# Antibody mutations at a strand-and-loop surface of a nucleotidyltransferase

A loop glutamate, contacted by both chains of the starting antibody Fv, distinguishes this site on a Micrococcaceae nucleotidyltransferase. Beside it run strands that mix aromatic side chains with arginines. Every structure and binding outcome described here is computed rather than measured.

Target: MTEPVEVLADPSGVPVRVQWHSRWYVVLGEPARWFQRRAWWLETSRAERGRQGLVSHKIWRLELRLEAAPAAQSRTVDVVHDVHSGRWRVVRVHE

Starting Fv: VH: EVQLVQSGAEVKKPGASVKVSCKASGYTFTDYNIHWVRQAPGQGLEWIGYINPAYGSTTYRRKFQGRVTMTADTSTSTVYMELSSLRSEDTAVYYCARRYGIDLALGYWGQGTLVTVSS VL: DVQVTQSPSSLSASVGDRVTITCRSSQSDDDGYENYNLSWYLHKPGKAPQLLIYEASNRASGVPDRFSGSGSGTDFTLTISSLQPEDFATYYCQQGSFQTKTFGQGTKVEIK

In silico complex, binder last:
Amino acid sequence: MTEPVEVLADPSGVPVRVQWHSRWYVVLGEPARWFQRRAWWLETSRAERGRQGLVSHKIWRLELRLEAAPAAQSRTVDVVHDVHSGRWRVVRVHE
Amino acid sequence: EVQLVQSGAEVKKPGASVKVSCKASGYTFTDYNIHWVRQAPGQGLEWIGYINPAYGSTTYRRKFQGRVTMTADTSTSTVYMELSSLRSEDTAVYYCARRYGIDLALGYWGQGTLVTVSS
Amino acid sequence: DVQVTQSPSSLSASVGDRVTITCRSSQSDDDGYENYNLSWYLHKPGKAPQLLIYEASNRASGVPDRFSGSGSGTDFTLTISSLQPEDFATYYCQQGSFQTKTFGQGTKVEIK
């Protein structure tokens, strides 16, 4: 199951801030970007599958820390950018 | 237009510390991390770590944990890398570098700073 | 930690030769992902490294088209289609992972 998220990127398109669950996070470090051979998260939606087909998606693994709480423990999430719609989605939350 | 200009060569004794500067220009300093890479004589390139100048947060290769400190001064657009407890094996040319674009490849490099550690 | 191995460690070639250098990463997938975050650099003594190829196959600005990259996952190749005098140098691949960057050990290309 995926959920929408708002991502602000730097001029080159690399994520730097994320709004998730109505809270703002800073992206720590330099996130890596990958291709996904199959979009396993799309198998929960026929409409999504029909629109996307068999496509590779680029996934970002982000380490997020609350802006309001700099001493807080960071969280790691995987997000995907749908360049067609411009939307971002969280596709995985790591422990 | 992106330029990274480093401080000059240093000669140090074992056990000392060295602090190398890297002044950035031609872009918004706080938008990009600065990486440090070194090359010892006869060796390949070795990544040391990076600093995010917007927040001062750092990531260091495990080998350098406890000996390296990176800082940033946004008022002068300058990053510093300090390496302590120097050994002869730390003799190397030290480079600062910035990523090329959306990819994470290092596309912009400083001219290099030779650090020589000798007794 | 990701380990990156280049082959060969050195080679001798003549101007005009086709040169192929390979790079193998210890990690191709993380949870079913393919990693294309692999770059190639040229390095000459006394000069800063120069980025040639990023994301496995894209030439950086100003890089001659005789340089090409290919591959994905764990196996990557840099090809120089016709070696020029200025191409005698040491070549490095580099894989970026989540939080680290790992250089290969280098391939020295020498004049035969």

The prefixes H: and L: mark the binder's heavy and light chains, and unprefixed residues belong to the target. Numbering is sequential along each chain, not by an antibody scheme. The glutamate is E30. Each candidate is built on and compared with the incumbent, the best design so far.

## CDR-H3 and the light-chain loops

Candidate 1, with H:Y32N, H:I102V and L:Y36G, is expected to be a weaker binder than the start. It has no reliable pose, so any explanation is inferred. All three side chains shrink, perhaps costing the H:Y32 hydrogen bond to S12, the H:I102 packing against R33 and W60, and the L:Y36 contact with F35.

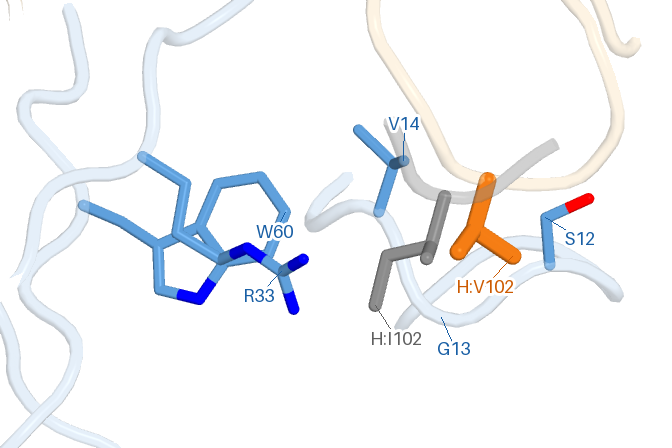
H:I102V is overlaid on the earlier pose, with the old side chain gray, the new one orange, and target residues including S12, R33 and W60 blue. Throughout, dashed lines are the polar contacts of just the one model drawn; some don't hold up in repeat predictions, and the text doesn't count them.

Candidate 2 combines H:L104M, L:D31K and L:E55A and is predicted to stabilize the complex, becoming the incumbent. The flexible methionine keeps E30 and trades A32 for V14. The light-chain mutations surrender salt bridges to R61, R92 and R33, although H:D103 now pairs with R33 and L:K31 meets target H94. These exchanges do not clearly explain the gain.

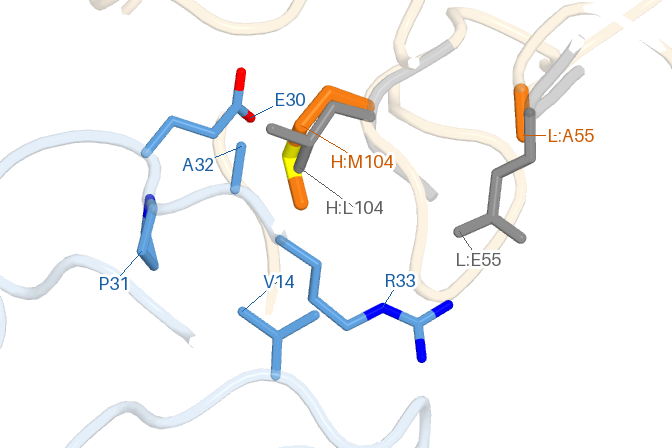
H:L104M and L:E55A are shown with V14, E30, A32 and R33.

In candidate 3, H:I102T and L:Q99N are predicted to destabilize the complex. Threonine hydrogen-bonds to R33 but loses isoleucine's packing against G13 and W60, suggesting that nonpolar bulk serves better here. L:N99 loses an already marginal contact with E30.

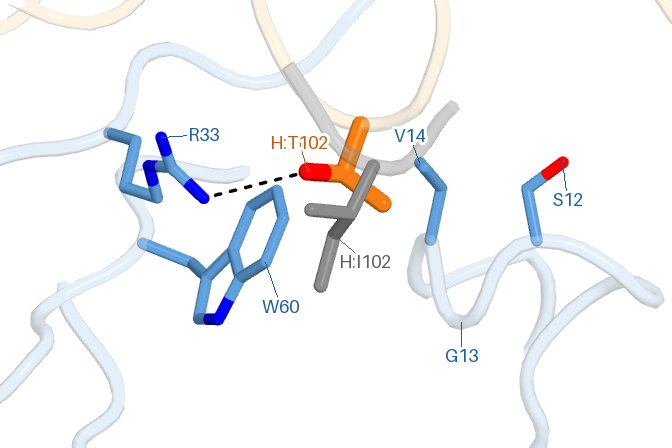
H:I102T is shown among S12, G13, V14, R33 and W60.

Candidate 4 carries H:Y55W and L:Y33Q and is expected to be a much weaker binder. The original tyrosines rest against V26 and against W34, Q36 and I59, respectively. A larger ring and a polar amide may fit these patches poorly, but the pose is too uncertain to tell.

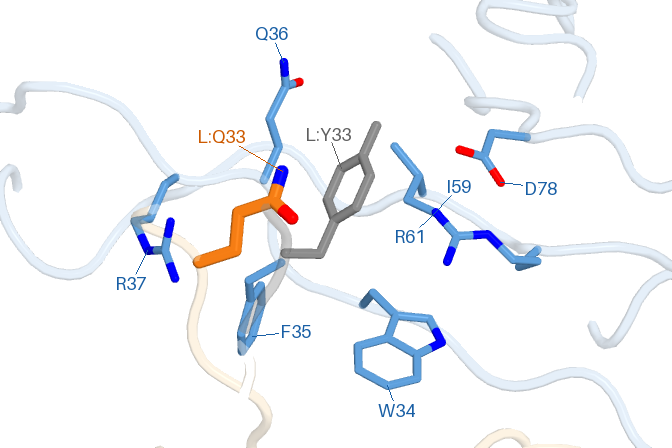
L:Y33Q is overlaid on the earlier pose near W34, Q36 and I59.

H:R99S, H:D103T and L:Q99N, in candidate 5, are predicted to destabilize the complex severely. No dependable pose emerges. The heavy-chain mutations remove the charges that pair with D10 and R33, a plausible cause.

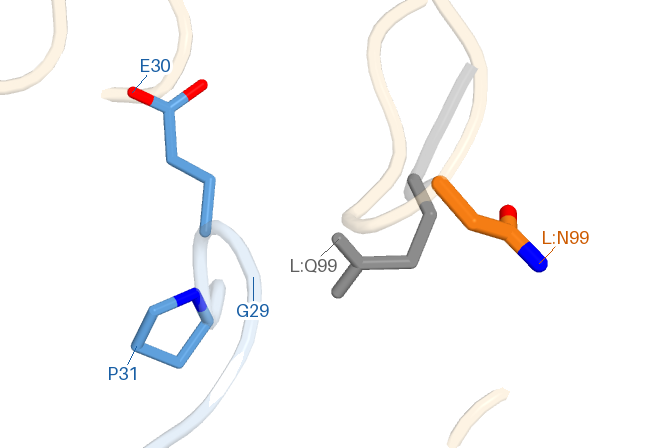
L:Q99N is overlaid on the earlier pose beside G29, E30 and P31.

With H:M104I and L:Y36D, candidate 6 is expected to be a weaker binder. The branched isoleucine contacts A32 instead of V14, and H:Y50 loses its hold on E30. Aspartate keeps F35 and pairs with K58, which apparently does not repay the loss of tyrosine's contacts with R33 and W34.

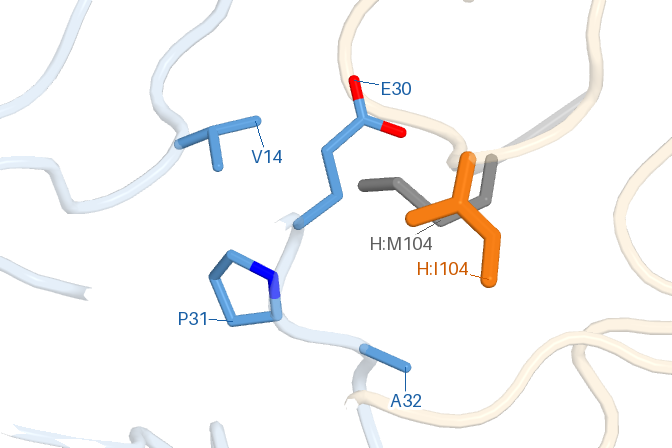
H:M104I appears with V14, E30, P31 and A32.

Candidate 7 introduces L:Y33L and L:E34A, is predicted to stabilize the complex, and becomes the incumbent. Leucine retains the packing against W34, Q36 and I59 and adds R61, so an aromatic ring seems unnecessary. Alanine gives up the R37 salt bridge but preserves the hydrogen bond to F35, which joins the two backbones and needs no particular side chain.

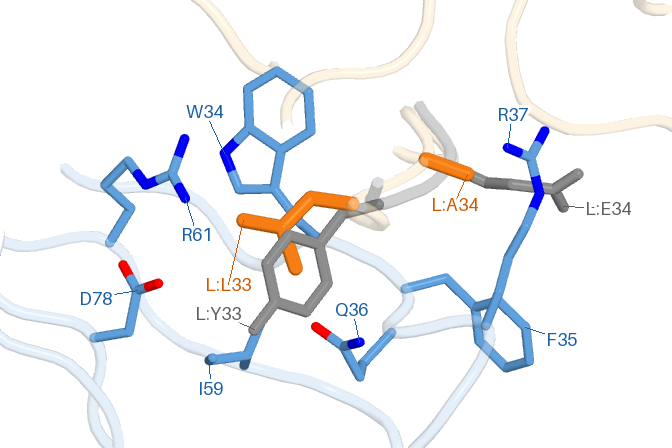
L:Y33L and L:E34A appear with W34, F35, Q36, R37, I59 and R61.

## The L28–E30 loop and the neighboring strands

Candidate 8 pairs H:S57N with L:Q99N and is expected to be a weaker binder. Both asparagines add hydrogen bonds, H:N57 to the L28 backbone and L:N99 to E63 and the E30 backbone. However, CDR-L1 loses contacts with R33, R37 and R61, which may outweigh those gains.

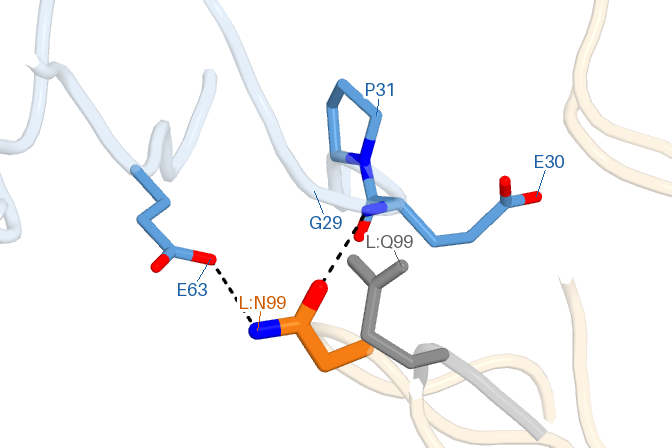
L:Q99N is drawn with G29, E30, P31 and E63.

H:I102G and L:Y36M, in candidate 9, are predicted to destabilize the complex greatly. Glycine only grazes S12, R33 and W60, probably leaving a gap and loosening CDR-H3. Methionine keeps F35 but loses tyrosine's contacts with R33, W34 and K58.

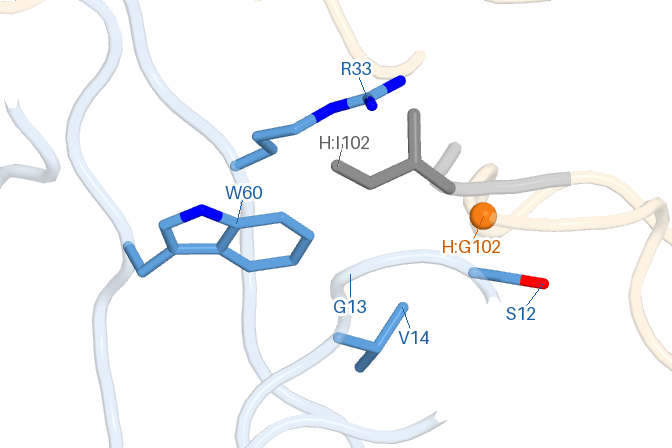
H:I102G is drawn with S12, G13, V14, R33 and W60.

Candidate 10, carrying H:D31N, H:S57N and L:A55E, is expected to be a stronger binder and replaces the incumbent. H:N57 and H:N52 both hydrogen-bond to the L28 backbone, and H:Y55 settles against L28. The restored L:E55 pairs with R33 and touches F35, while H:N31 has only a faint contact with P11, where aspartate packed. The gains at L28 and R33 may both contribute.

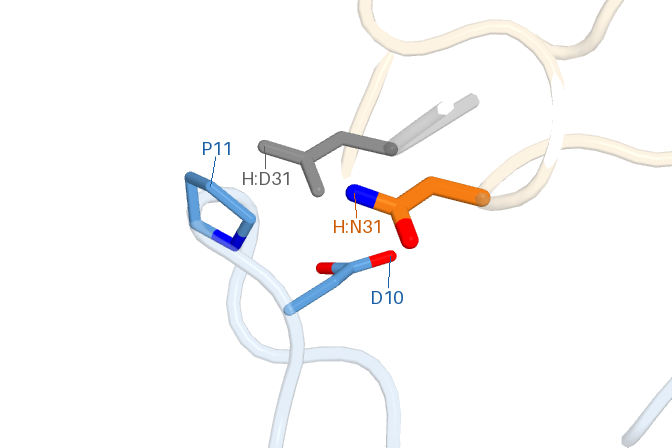
H:D31N is shown beside D10 and P11.

## CDR-L3 and the R61–E63 strand

In candidate 11, H:N33S, L:A34E and L:F98L are predicted to destabilize the complex sharply. Phenylalanine spans A32, R61, L62, E63 and T76, whereas leucine reaches only R61. H:S33 remains peripheral, and L:E34 recovers the R37 salt bridge. The missing ring is a likely cause, although hydrogen bonds to S12 and L28 also disappear elsewhere.

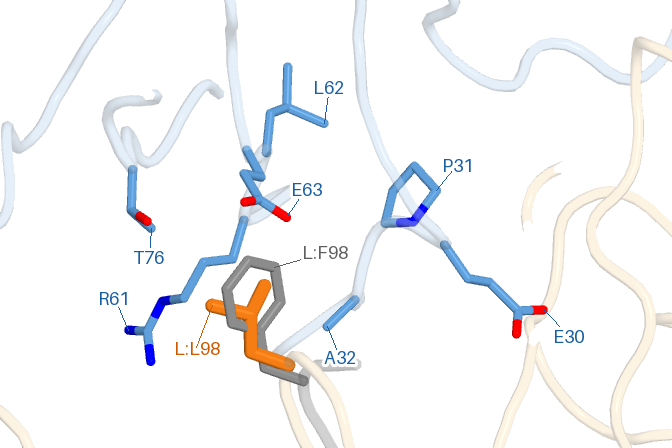
L:F98L appears with A32, R61, L62, E63 and T76.

Candidate 12 brings L:K31R, L:Y36L and L:F98S and is expected to be a weaker binder. Arginine hydrogen-bonds to target H94 but keeps a positive charge near R92, and leucine still meets F35. Serine merely brushes G29 and E30, vacating the phenylalanine's patch. That vacancy, with H:Y50 releasing E30, may explain the decline.

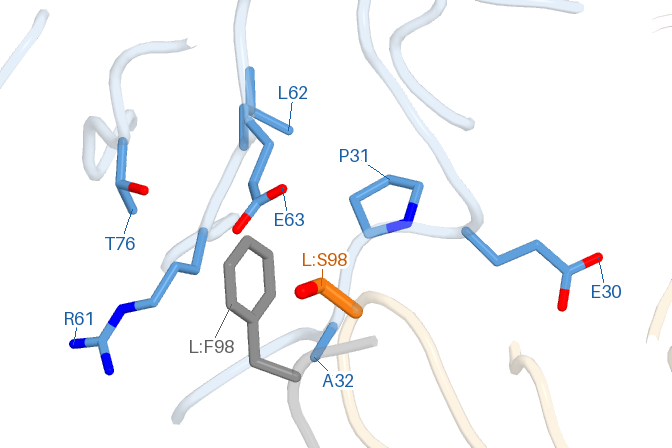
L:F98S appears with E30, A32, R61, E63 and T76.

## From V26 and L28 across to W34 and R61

Candidate 13, with H:Y55Q and L:E55L, is expected to be a far weaker binder. Glutamine scarcely reaches V26 and leaves L28, and both CDR-H2 asparagines lose their bonds to L28, suggesting that the tyrosine helps seat this loop. Leucine retains F35 but cannot form the R33 salt bridge.

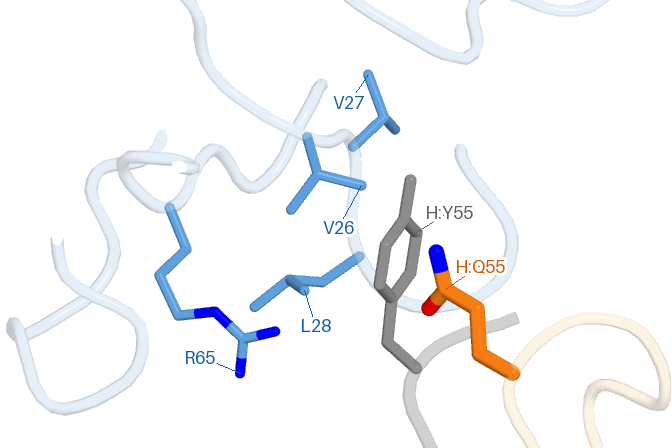
H:Y55Q is shown with V26, V27, L28 and R65.

H:M104W, L:K31Q and L:L33M, in candidate 14, are predicted to destabilize the complex substantially. Tryptophan hydrogen-bonds to the P31 backbone but loses E30 and W60, perhaps because its rigid ring cannot follow methionine's path. L:M33 keeps W34 but not Q36 or I59. L:Q31 removes the like charge near R92 yet makes no lasting contact.

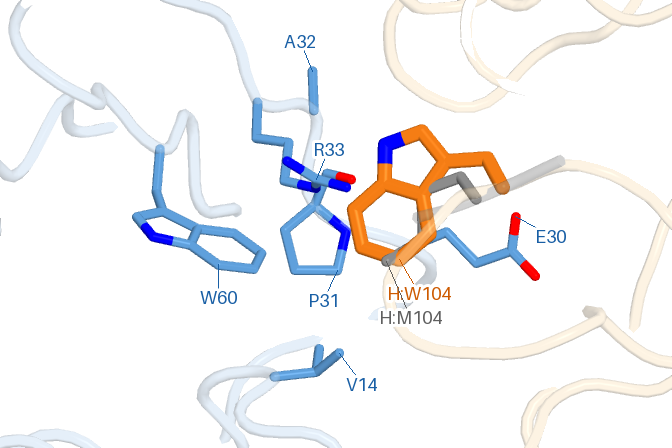
H:M104W is shown with V14, E30, P31 and W60.

Candidate 15 combines H:Y55E, L:L33I and L:N37F and is expected to be a much weaker binder. Its pose is unresolved, so only the old contacts offer clues. Glutamate would put a charge against nonpolar V26 and L28, isoleucine would reshape the packing at W34, and a phenylalanine side chain cannot supply a hydrogen bond like that between L:N37 and the R33 backbone.

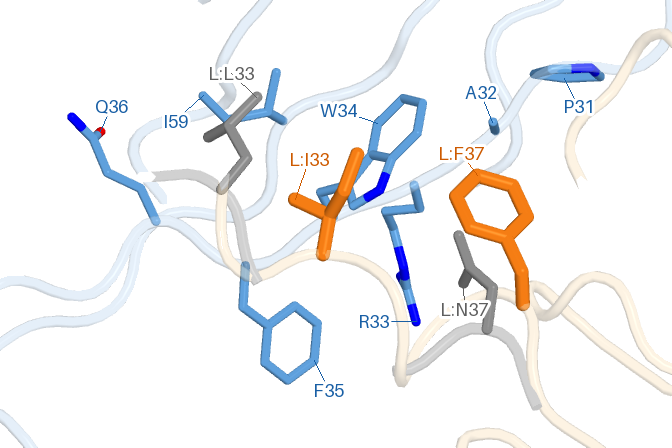
L:L33I and L:N37F are overlaid on the earlier pose near R33, W34, Q36 and I59.

In candidate 16, H:Y32A, L:L33I and L:F98D are predicted to destabilize the complex. Alanine drops the S12 hydrogen bond, and isoleucine keeps W34 but loses Q36 and I59. Aspartate forms a salt bridge with R61 in place of the ring's broad packing, apparently too little to offset the combined losses.

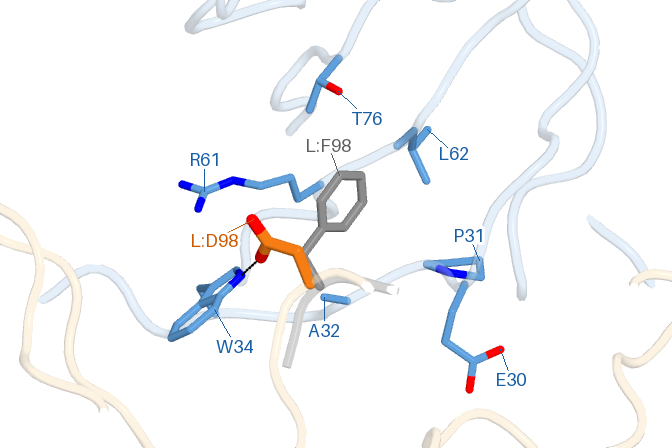
L:F98D is drawn with A32, W34, R61, L62 and T76.

## The whole interface

Candidate 10 is the best design overall and is expected to be a far stronger binder than the start. It carries H:D31N, H:S57N, H:L104M, L:D31K, L:Y33L and L:E34A, with L:E55 back to its original identity.

Final Fv: VH: EVQLVQSGAEVKKPGASVKVSCKASGYTFTNYNIHWVRQAPGQGLEWIGYINPAYGNTTYRRKFQGRVTMTADTSTSTVYMELSSLRSEDTAVYYCARRYGIDMALGYWGQGTLVTVSS VL: DVQVTQSPSSLSASVGDRVTITCRSSQSDDKGLANYNLSWYLHKPGKAPQLLIYEASNRASGVPDRFSGSGSGTDFTLTISSLQPEDFATYYCQQGSFQTKTFGQGTKVEIK

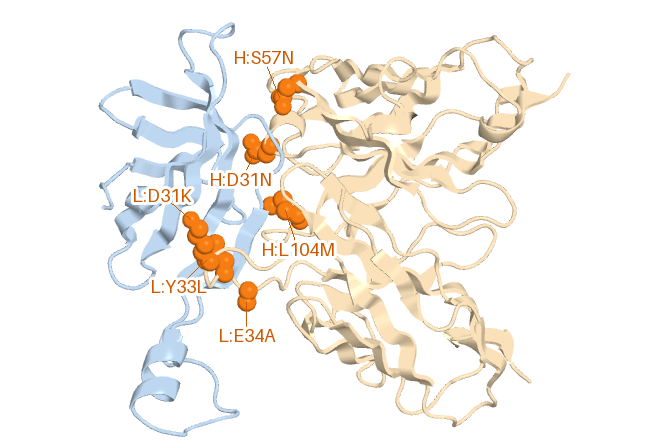
The final complex is shown with the target pale blue, the binder pale orange, and side chains that differ from the start as orange spheres.

Because no mutation is tested alone, preferences at single positions are inferences. The predictions favor well-fitted nonpolar side chains: isoleucine at H:102 and flexible methionine at H:104 against V14 and W60, leucine at L:33 against W34 and I59, and phenylalanine at L:98 across the R61–E63 strand. They also favor tyrosines at H:55, over V26 and L28, and at L:36, beside F35.

The favored polar contacts include salt bridges from H:R99 to D10 and from L:D30 to R61 and R92, plus an acidic partner for R33, here L:E55. Hydrogen bonds link H:Y32 to S12, H:N52 and H:N57 to L28, and H:H35, H:Y50 and L:Q99 to E30. L:N37 and L:A34 hold the backbones of R33 and F35, and alanine suffices for the latter.

The predictions disfavor candidates that shrink H:I102, L:Y36, L:F98 or L:Q99, replace H:Y55, or put isoleucine or tryptophan at H:104. They generally favor keeping broad packing over trading it for a new salt bridge or hydrogen bond.